Substitutions in a nanobody against an Anneissia japonica protein

Target, the 52 kDa repressor of the inhibitor of the protein kinase-like: MPLYCEAVGCTNNSRMKNKPRFFRFPNNNAVLRQKWIAACRRKNADGSKWNPTGRNVYLCTKHFITGKAMKRLVEQDHPDSVPSIFKFNPTNEEMNRQKITRYNSAKEREQTKVKQTKGKRLAVRENRKKKQQQKLG

Starting nanobody: QVQLVESGGGLVQSGDSLRLSCTASGRTDGIVVTGWYRQAPGKRRELVADIYKNGETEYADSVKGRFTISRDNTKDTVYLQMNSLKPEDTAVYYCNAIDSGNGVQYWGKGTQVTVSS

The predicted pose of the binder on its target:
Amino acid sequence: MPLYCEAVGCTNNSRMKNKPRFFRFPNNNAVLRQKWIAACRRKNADGSKWNPTGRNVYLCTKHFITGKAMKRLVEQDHPDSVPSIFKFNPTNEEMNRQKITRYNSAKEREQTKVKQTKGKRLAVRENRKKKQQQKLG
Amino acid sequence: QVQLVESGGGLVQSGDSLRLSCTASGRTDGIVVTGWYRQAPGKRRELVADIYKNGETEYADSVKGRFTISRDNTKDTVYLQMNSLKPEDTAVYYCNAIDSGNGVQYWGKGTQVTVSS
């Protein structure tokens, strides 16, 4: 069974010679799935809102800045947690790269704060031990 | 409410050139990309080339270096210059336009291109 990209104006499929990677719509995260559906801005032929309910709905790699869908809960802040590159909203590659850079920088700052907090806790515990020893009791 | 009319198709020999035209009419101010798709017998419709409102272009790998998409804004017309045609380019070529709003697509009726060996 071939996979077909559901994005407006995309004709990529899994049988083509230079086939891209495909990413299934989230099936086990209803909130994220609805964000993917909304991002596609697709309408049914009768003009009604497109709301695919099947388990086998896909987008190809070209709709993500890094080319990968970041669907894990710990990655919800990642710019590729939701597809963002579509023909109806042409984007600038430099601005997209900056989104990734900002995400990575924020993660580095978050990890640095966690390490600093752990170091402060250890220092406080060590100072309490030193004060207890100084009391000779 | 956008109408697309293709022209320029025909029967040519391998190695020949052909220029397709797509003229848009109606409420075109919301169109952000116009392009060409093709469908050979027994195959699915595939992207050939796009031109965006800002002038950026995209091409299918199979046509890069041979086909050129361009636009004349004074005529609301997009062209596909097809050089070094091959029999595998034989298809019905469809003009497509995509609106920025809700992803609405408009299609022309298509124009046949046949390339004989």
């Amino acid at each position: 069974m071939p996979l077909y990209c559901e994005a407006v104006g995309c004709t990529n499929n899994s049988r083509m010679k230079n086939k891209p990677r495909f990413f299934r719509f989230p099936n086990n995260n209803a909130v994220l799935r609805q964000k993917w559906i909304a991002a596609c801005r697709r309408k049914n032929a009768d003009g009604s809102k497109w709301n695919p309910t099947g388990r086998n709905v896909y987008l190809c790699t070209k709709h993500f800045i890094t080319g990968k869908a970041m669907k894990r809960l710990v990655e919800q802040d990642h710019p590729d947690s939701v597809p963002s590159i579509f023909k109806f909203n042409p984007t600038n590659e430099e601005m997209n790269r900056q989104k990734i850079t900002r995400y990575n920088s924020a993660k580095e700052r978050e990890q640095t704060k966690v390490k600093q907090t752990k170091g402060k806790r250890l220092a406080v515990r060590e100072n309490r031990k030193k004060k207890q020893q100084q009391k000779l009791g | 409410q956008v109408q697309l009319v293709e022209s320029g198709g025909g029967l040519v020999q391998s190695g020949d050139s052909l220029r397709l035209s797509c003229t848009a009419s109606g409420r075109t101010d919301g169109i952000v990309v116009t392009g060409w798709y093709r469908q050979a017998p027994g195959k699915r419709r595939e992207l050939v080339a796009d031109i965006y409102k800002n002038g950026e272009t995209e091409y299918a790998d199979s046509v890069k270096g041979r086909f050129t998409i361009s636009r004349d804004n004074t005529k609301d017309t997009v062209y596909l210059q097809m050089n070094s045609l091959k029999p595998e380019d034989t298809a019905v070529y469809y003009c497509n336009a995509i609106d920025s709003g809700n992803g609405v697509q408009y299609w022309g009726k298509g124009t046949q291109v046949t390339v004989s060996s």

All structures and outcomes here were predicted by a model, not measured. Numbering runs sequentially along each chain and follows no antibody scheme.

The site lay in target loops. From the binder's CDRs, Val32 packed against target Phe88, Tyr52 against Pro90, Gln105 against Val8, and Ile98 against Val8, Lys87 and Phe88, while Asp50 formed a salt bridge with Lys87. From the framework, Tyr37 rested on target Gly9 and Thr11 and hydrogen-bonded to Lys87 and the Gly9 backbone. Binder Arg44 lay against target Tyr4, and the Leu47 backbone and Asp61 hydrogen-bonded to target Thr11 and Asn18, respectively. Every substitution was made in the template, meaning the best nanobody so far.

The first design changed serine 100 to phenylalanine in CDR3, and predicted binding came out far weaker than for the template. Ser100 had only grazed target Arg41 and Phe88, and the variant could not be placed reliably. There may have been too little room for a ring.

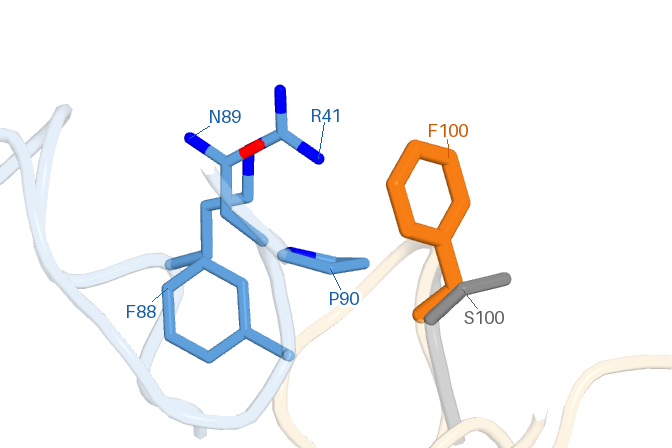
Serine 100 to phenylalanine near target Arg41 and Phe88, with the old side chain gray, the new one orange and target residues blue. Each close-up shows one of several predicted models, with close polar atoms joined by dashes; the text goes by what most predictions agree on, which may be fewer bonds.

With valine 33 to glutamate in CDR1 and isoleucine 98 to phenylalanine in CDR3, modelled binding went down sharply. Val33 had brushed target Lys87, while Ile98 had fitted against Val8, Lys87 and Phe88. No dependable complex emerged. Crowding by the ring or partial burial of the new charge could have been responsible.

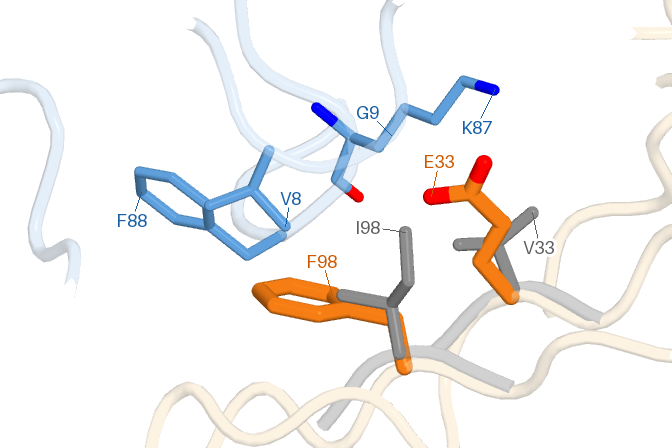
Isoleucine 98 to phenylalanine and valine 33 to glutamate, overlaid on the earlier pose near target Val8, Lys87 and Phe88.

The next design combined aspartate 50 to phenylalanine, glycine 101 to glutamate, asparagine 102 to aspartate and glycine 103 to arginine. Its computed affinity came out far behind the template's, and its placement was uncertain. The three CDR3 residues had only skimmed the target around Arg41. Removing Asp50, the CDR2 charge partner of target Lys87, was a plausible cause, though not an isolated one.

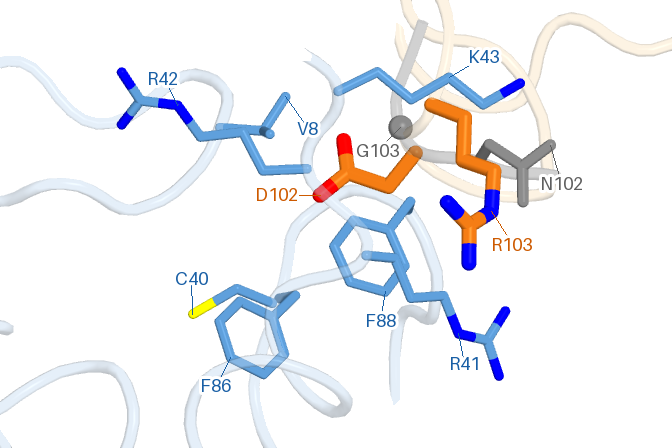
Glycine 103 to arginine and asparagine 102 to aspartate, overlaid on the earlier pose near target Arg41, Lys43 and Phe88.

With isoleucine 98 to threonine and serine 100 to threonine, predicted binding came out much weaker, with no settled orientation. Ser100 had made little contact, so the likelier cost was putting a smaller, polar side chain where Ile98 had met the nonpolar target Val8 and Phe88.

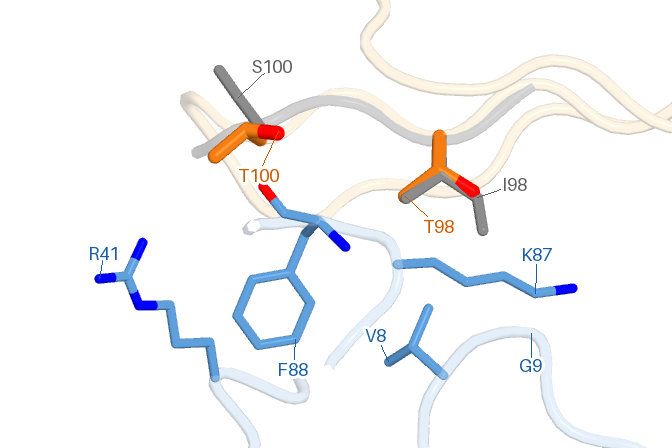
Isoleucine 98 and serine 100 to threonine, overlaid on the earlier pose near target Val8, Arg41 and Phe88.

When isoleucine 31 to leucine, threonine 57 to isoleucine, glycine 101 to asparagine and glutamine 105 to glutamate were made together, expected binding fell steeply. Ile31 and Thr57 had lacked steady contacts, Gly101 had grazed target Arg41, and Gln105 had rested on target Val8. The variant gave no reliable structure, but the old contacts pointed toward position 105.

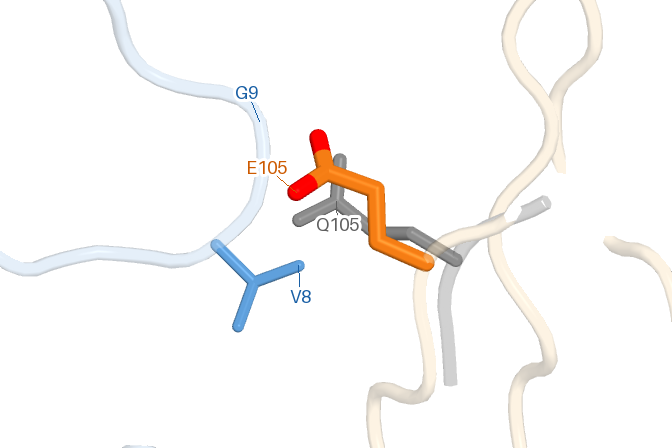
Glutamine 105 to glutamate beside target Val8 and Gly9.

For glutamine 105 to glutamate alone, predicted affinity came out far behind the template's. This CDR3 substitution was enough to leave the complex unresolved. Glutamate has nearly the shape of glutamine, which suggested that a negative charge was poorly tolerated against hydrophobic target Val8.

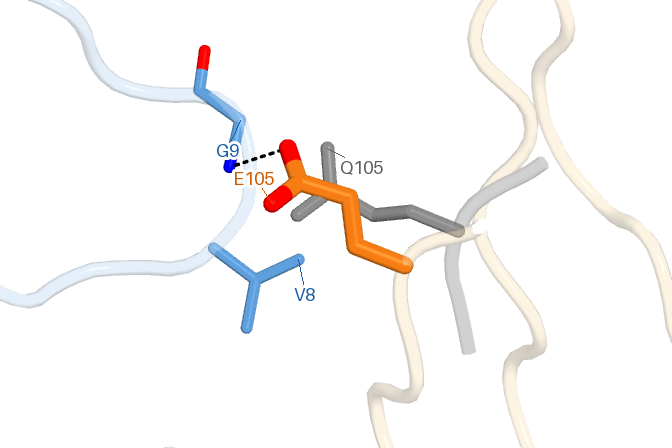
Glutamine 105 to glutamate, with target Val8 and Gly9.

With tyrosine 52 to phenylalanine in CDR2, computed binding came out about equal to the template's. Tyr52 had packed against target Pro90, whereas Phe52 leaned on Lys87. The hydroxyl seemed dispensable while a ring remained. The template kept its tyrosine.

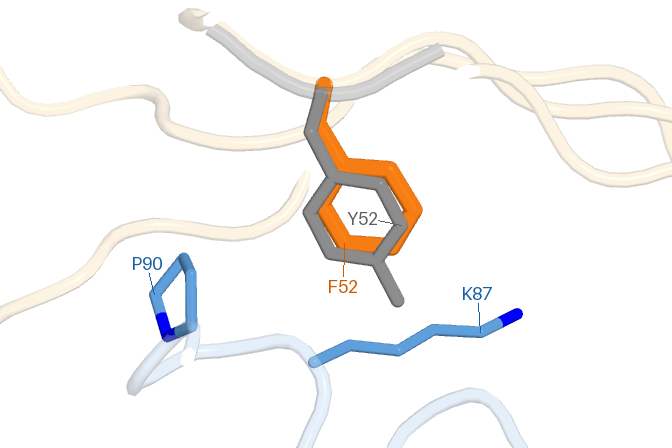
Tyrosine 52 to phenylalanine beside target Lys87 and Pro90.

With asparagine 102 to glutamate in CDR3, predicted binding went up. Asn102 had scarcely reached target Arg41, but Glu102 lay along target Lys43 and formed a salt bridge with it. The binder's Ser100 also gained a backbone hydrogen bond to Arg41. Extra reach and a negative charge probably suited this basic patch. The design became the template.

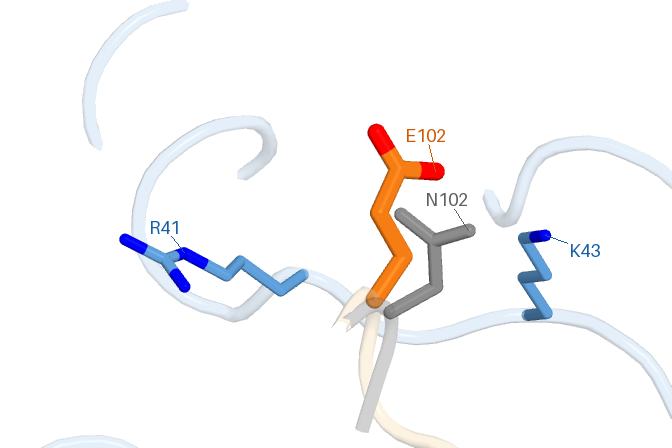
Asparagine 102 to glutamate beside target Arg41 and Lys43.

The following design carried aspartate 50 to asparagine, aspartate 99 to asparagine, glycine 101 to leucine and glycine 103 to aspartate. Its modelled affinity came out far behind, with no trustworthy placement. The CDR3 residues had made only glancing contact with target Val8, Arg41 and Phe88. Neutral Asn50 could not keep the salt bridge to target Lys87, although the other substitutions may also have hurt.

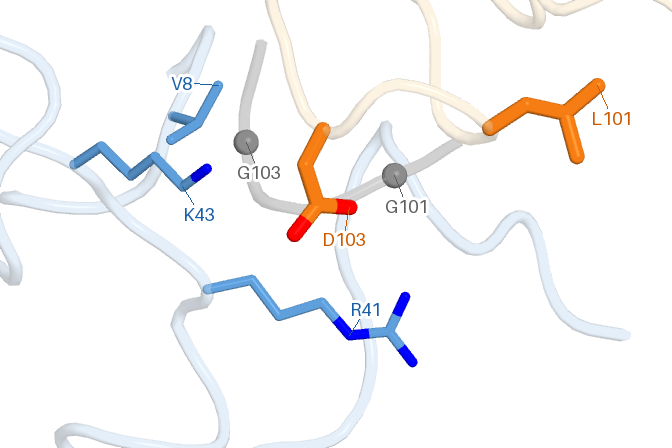
Glycine 103 to aspartate and glycine 101 to leucine, overlaid on the earlier pose near target Val8, Arg41 and Lys43.

With valine 33 to isoleucine and glycine 101 to alanine, predicted binding came out far weaker. In the template, Val33 sat against target Lys87 and Gly101 brushed Arg41. Each substitution added just one carbon, yet no clear binding mode remained. Crowding at Lys87 was possible, but the contacts did not settle it.

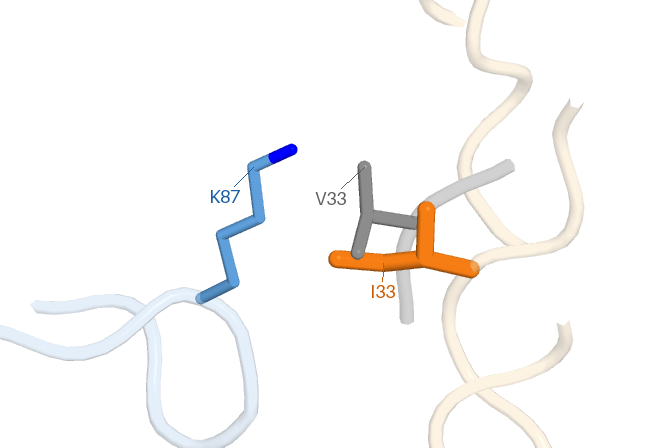
Valine 33 to isoleucine beside target Lys87.

Under valine 32 to threonine, isoleucine 98 to leucine, serine 100 to glycine and glutamate 102 to threonine, computed binding dropped heavily. Val32 had covered target Phe88 and Pro90, Ile98 had met Val8, Lys87 and Phe88, and Ser100 and Glu102 had held Arg41 and Lys43. The variant could not be positioned with confidence. Altered packing and the lost charge may both have contributed.

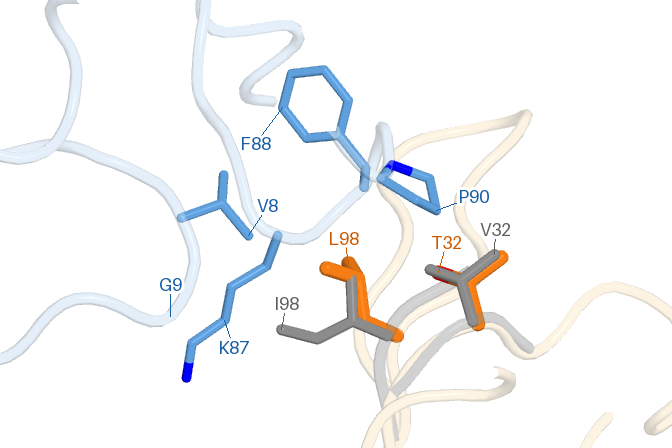
Isoleucine 98 to leucine and valine 32 to threonine near target Val8, Lys87, Phe88 and Pro90.

Another design joined threonine 34 to methionine, serine 100 to glycine, glycine 101 to tyrosine and glycine 103 to alanine. Its predicted affinity came out ahead of the template's. The backbone hydrogen bond to target Arg41 passed from binder position 100 to Tyr101, leaving Gly100 in light contact. Ala103 packed against target Arg41 and Phe88, its methyl perhaps filling space that glycine had left open. Position 34 had no steady contact before or after. Binder Ile98 lost its packing with Val8, as did Glu102 with Lys43. No single substitution could be credited, and all four entered the template.

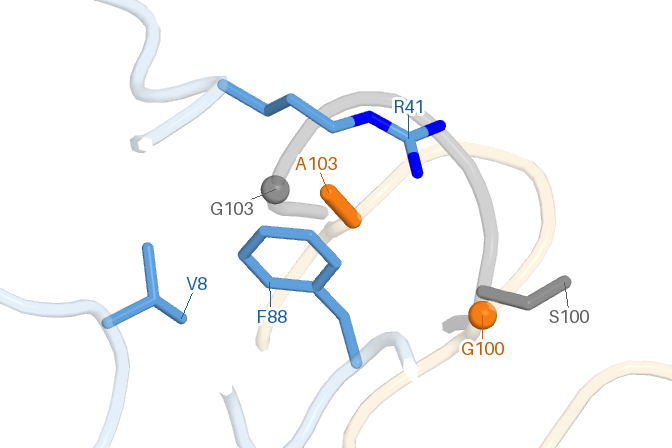
Glycine 103 to alanine and serine 100 to glycine near target Val8, Arg41 and Phe88.

With tyrosine 52 to aspartate and glycine 100 to aspartate, expected binding came out much weaker. Tyr52 had spanned target Lys87 and Pro90, and Gly100 had skimmed Arg41 and Phe88. No convincing complex remained, perhaps because a ring was lost and carboxylates were brought near nonpolar surface.

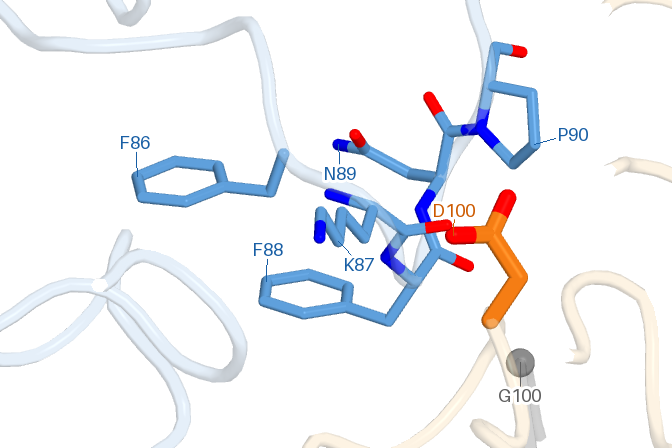
Glycine 100 to aspartate, overlaid on the earlier pose near target Lys87, Phe88 and Pro90.

With tyrosine 52 to glutamine, modelled binding went down sharply. Gln52 made no steady contact where the ring had covered target Lys87 and Pro90. Binder Val32 also left Pro90, and Tyr37 lost its packing with Gly9 and its hydrogen bond to Lys87. The ring appeared to brace the surrounding interface.

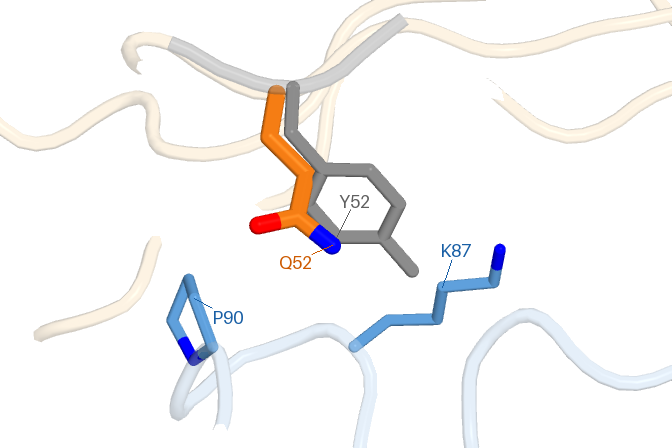
Tyrosine 52 to glutamine beside target Lys87 and Pro90.

For glutamate 58 to proline with isoleucine 98 to proline, computed affinity came out far behind, and the binder's position was undefined. Glu58 in CDR2 had formed a salt bridge with target Lys62, and Ile98 had rested on Lys87 and Phe88. Besides removing those side chains, proline, which lacks a backbone NH, may have distorted the fold.

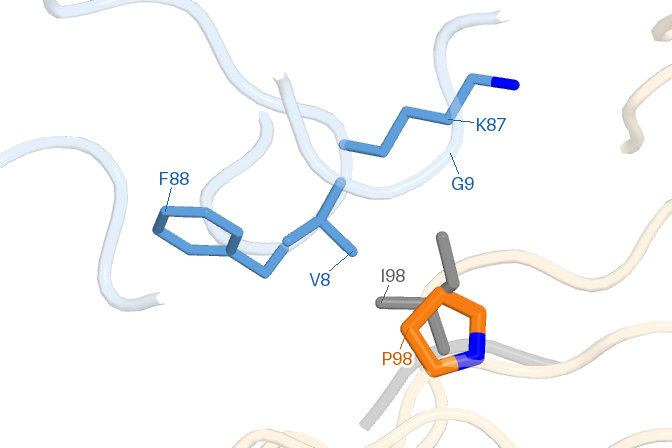
Isoleucine 98 to proline, overlaid on the earlier pose near target Val8, Lys87 and Phe88.

With aspartate 29 to serine and glycine 30 to aspartate, predicted binding came out stronger than for the template. Neither CDR1 position touched the target steadily before or after, so the contacts did not explain the gain. Both substitutions were kept.

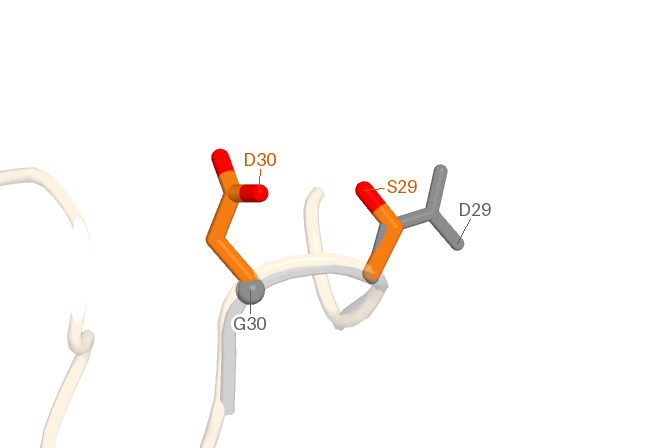
Aspartate 29 to serine and glycine 30 to aspartate, with no target residue close enough to draw.

That design was the best overall, differing from the start by Ser29, Asp30, Met34, Gly100, Tyr101, Glu102 and Ala103. Its predicted binding was far better than the starting nanobody's, with moderate confidence in the interface.

Final nanobody: QVQLVESGGGLVQSGDSLRLSCTASGRTSDIVVMGWYRQAPGKRRELVADIYKNGETEYADSVKGRFTISRDNTKDTVYLQMNSLKPEDTAVYYCNAIDGYEAVQYWGKGTQVTVSS

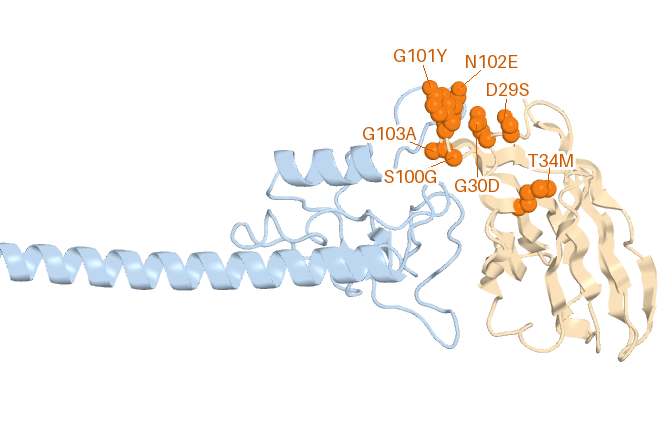
The final complex, with the target pale blue, the binder pale orange and side chains that differ from the start as orange spheres.

The predictions favored a binder that surrounds target Lys87, Phe88 and Pro90, with nonpolar Val32 and Ile98, an aromatic ring at 52, and Asp50 and Tyr37 as polar partners for the lysine. The framework contacts, Tyr37 included, were present at both start and end but were never varied. Toward target Arg41, the favored CDR3 combined Gly100, a backbone hydrogen bond from Tyr101 and a small packing side chain at 103. Glutamate at 102 helped when introduced beside target Lys43, though its salt bridge was not among the final contacts. The clearest things to avoid were glutamate at 105, next to target Val8, and loss of the ring at 52, along with phenylalanine at 100. Replacing Val32, Val33, Asp50 or Ile98 was also disfavored, but was tested only alongside other substitutions.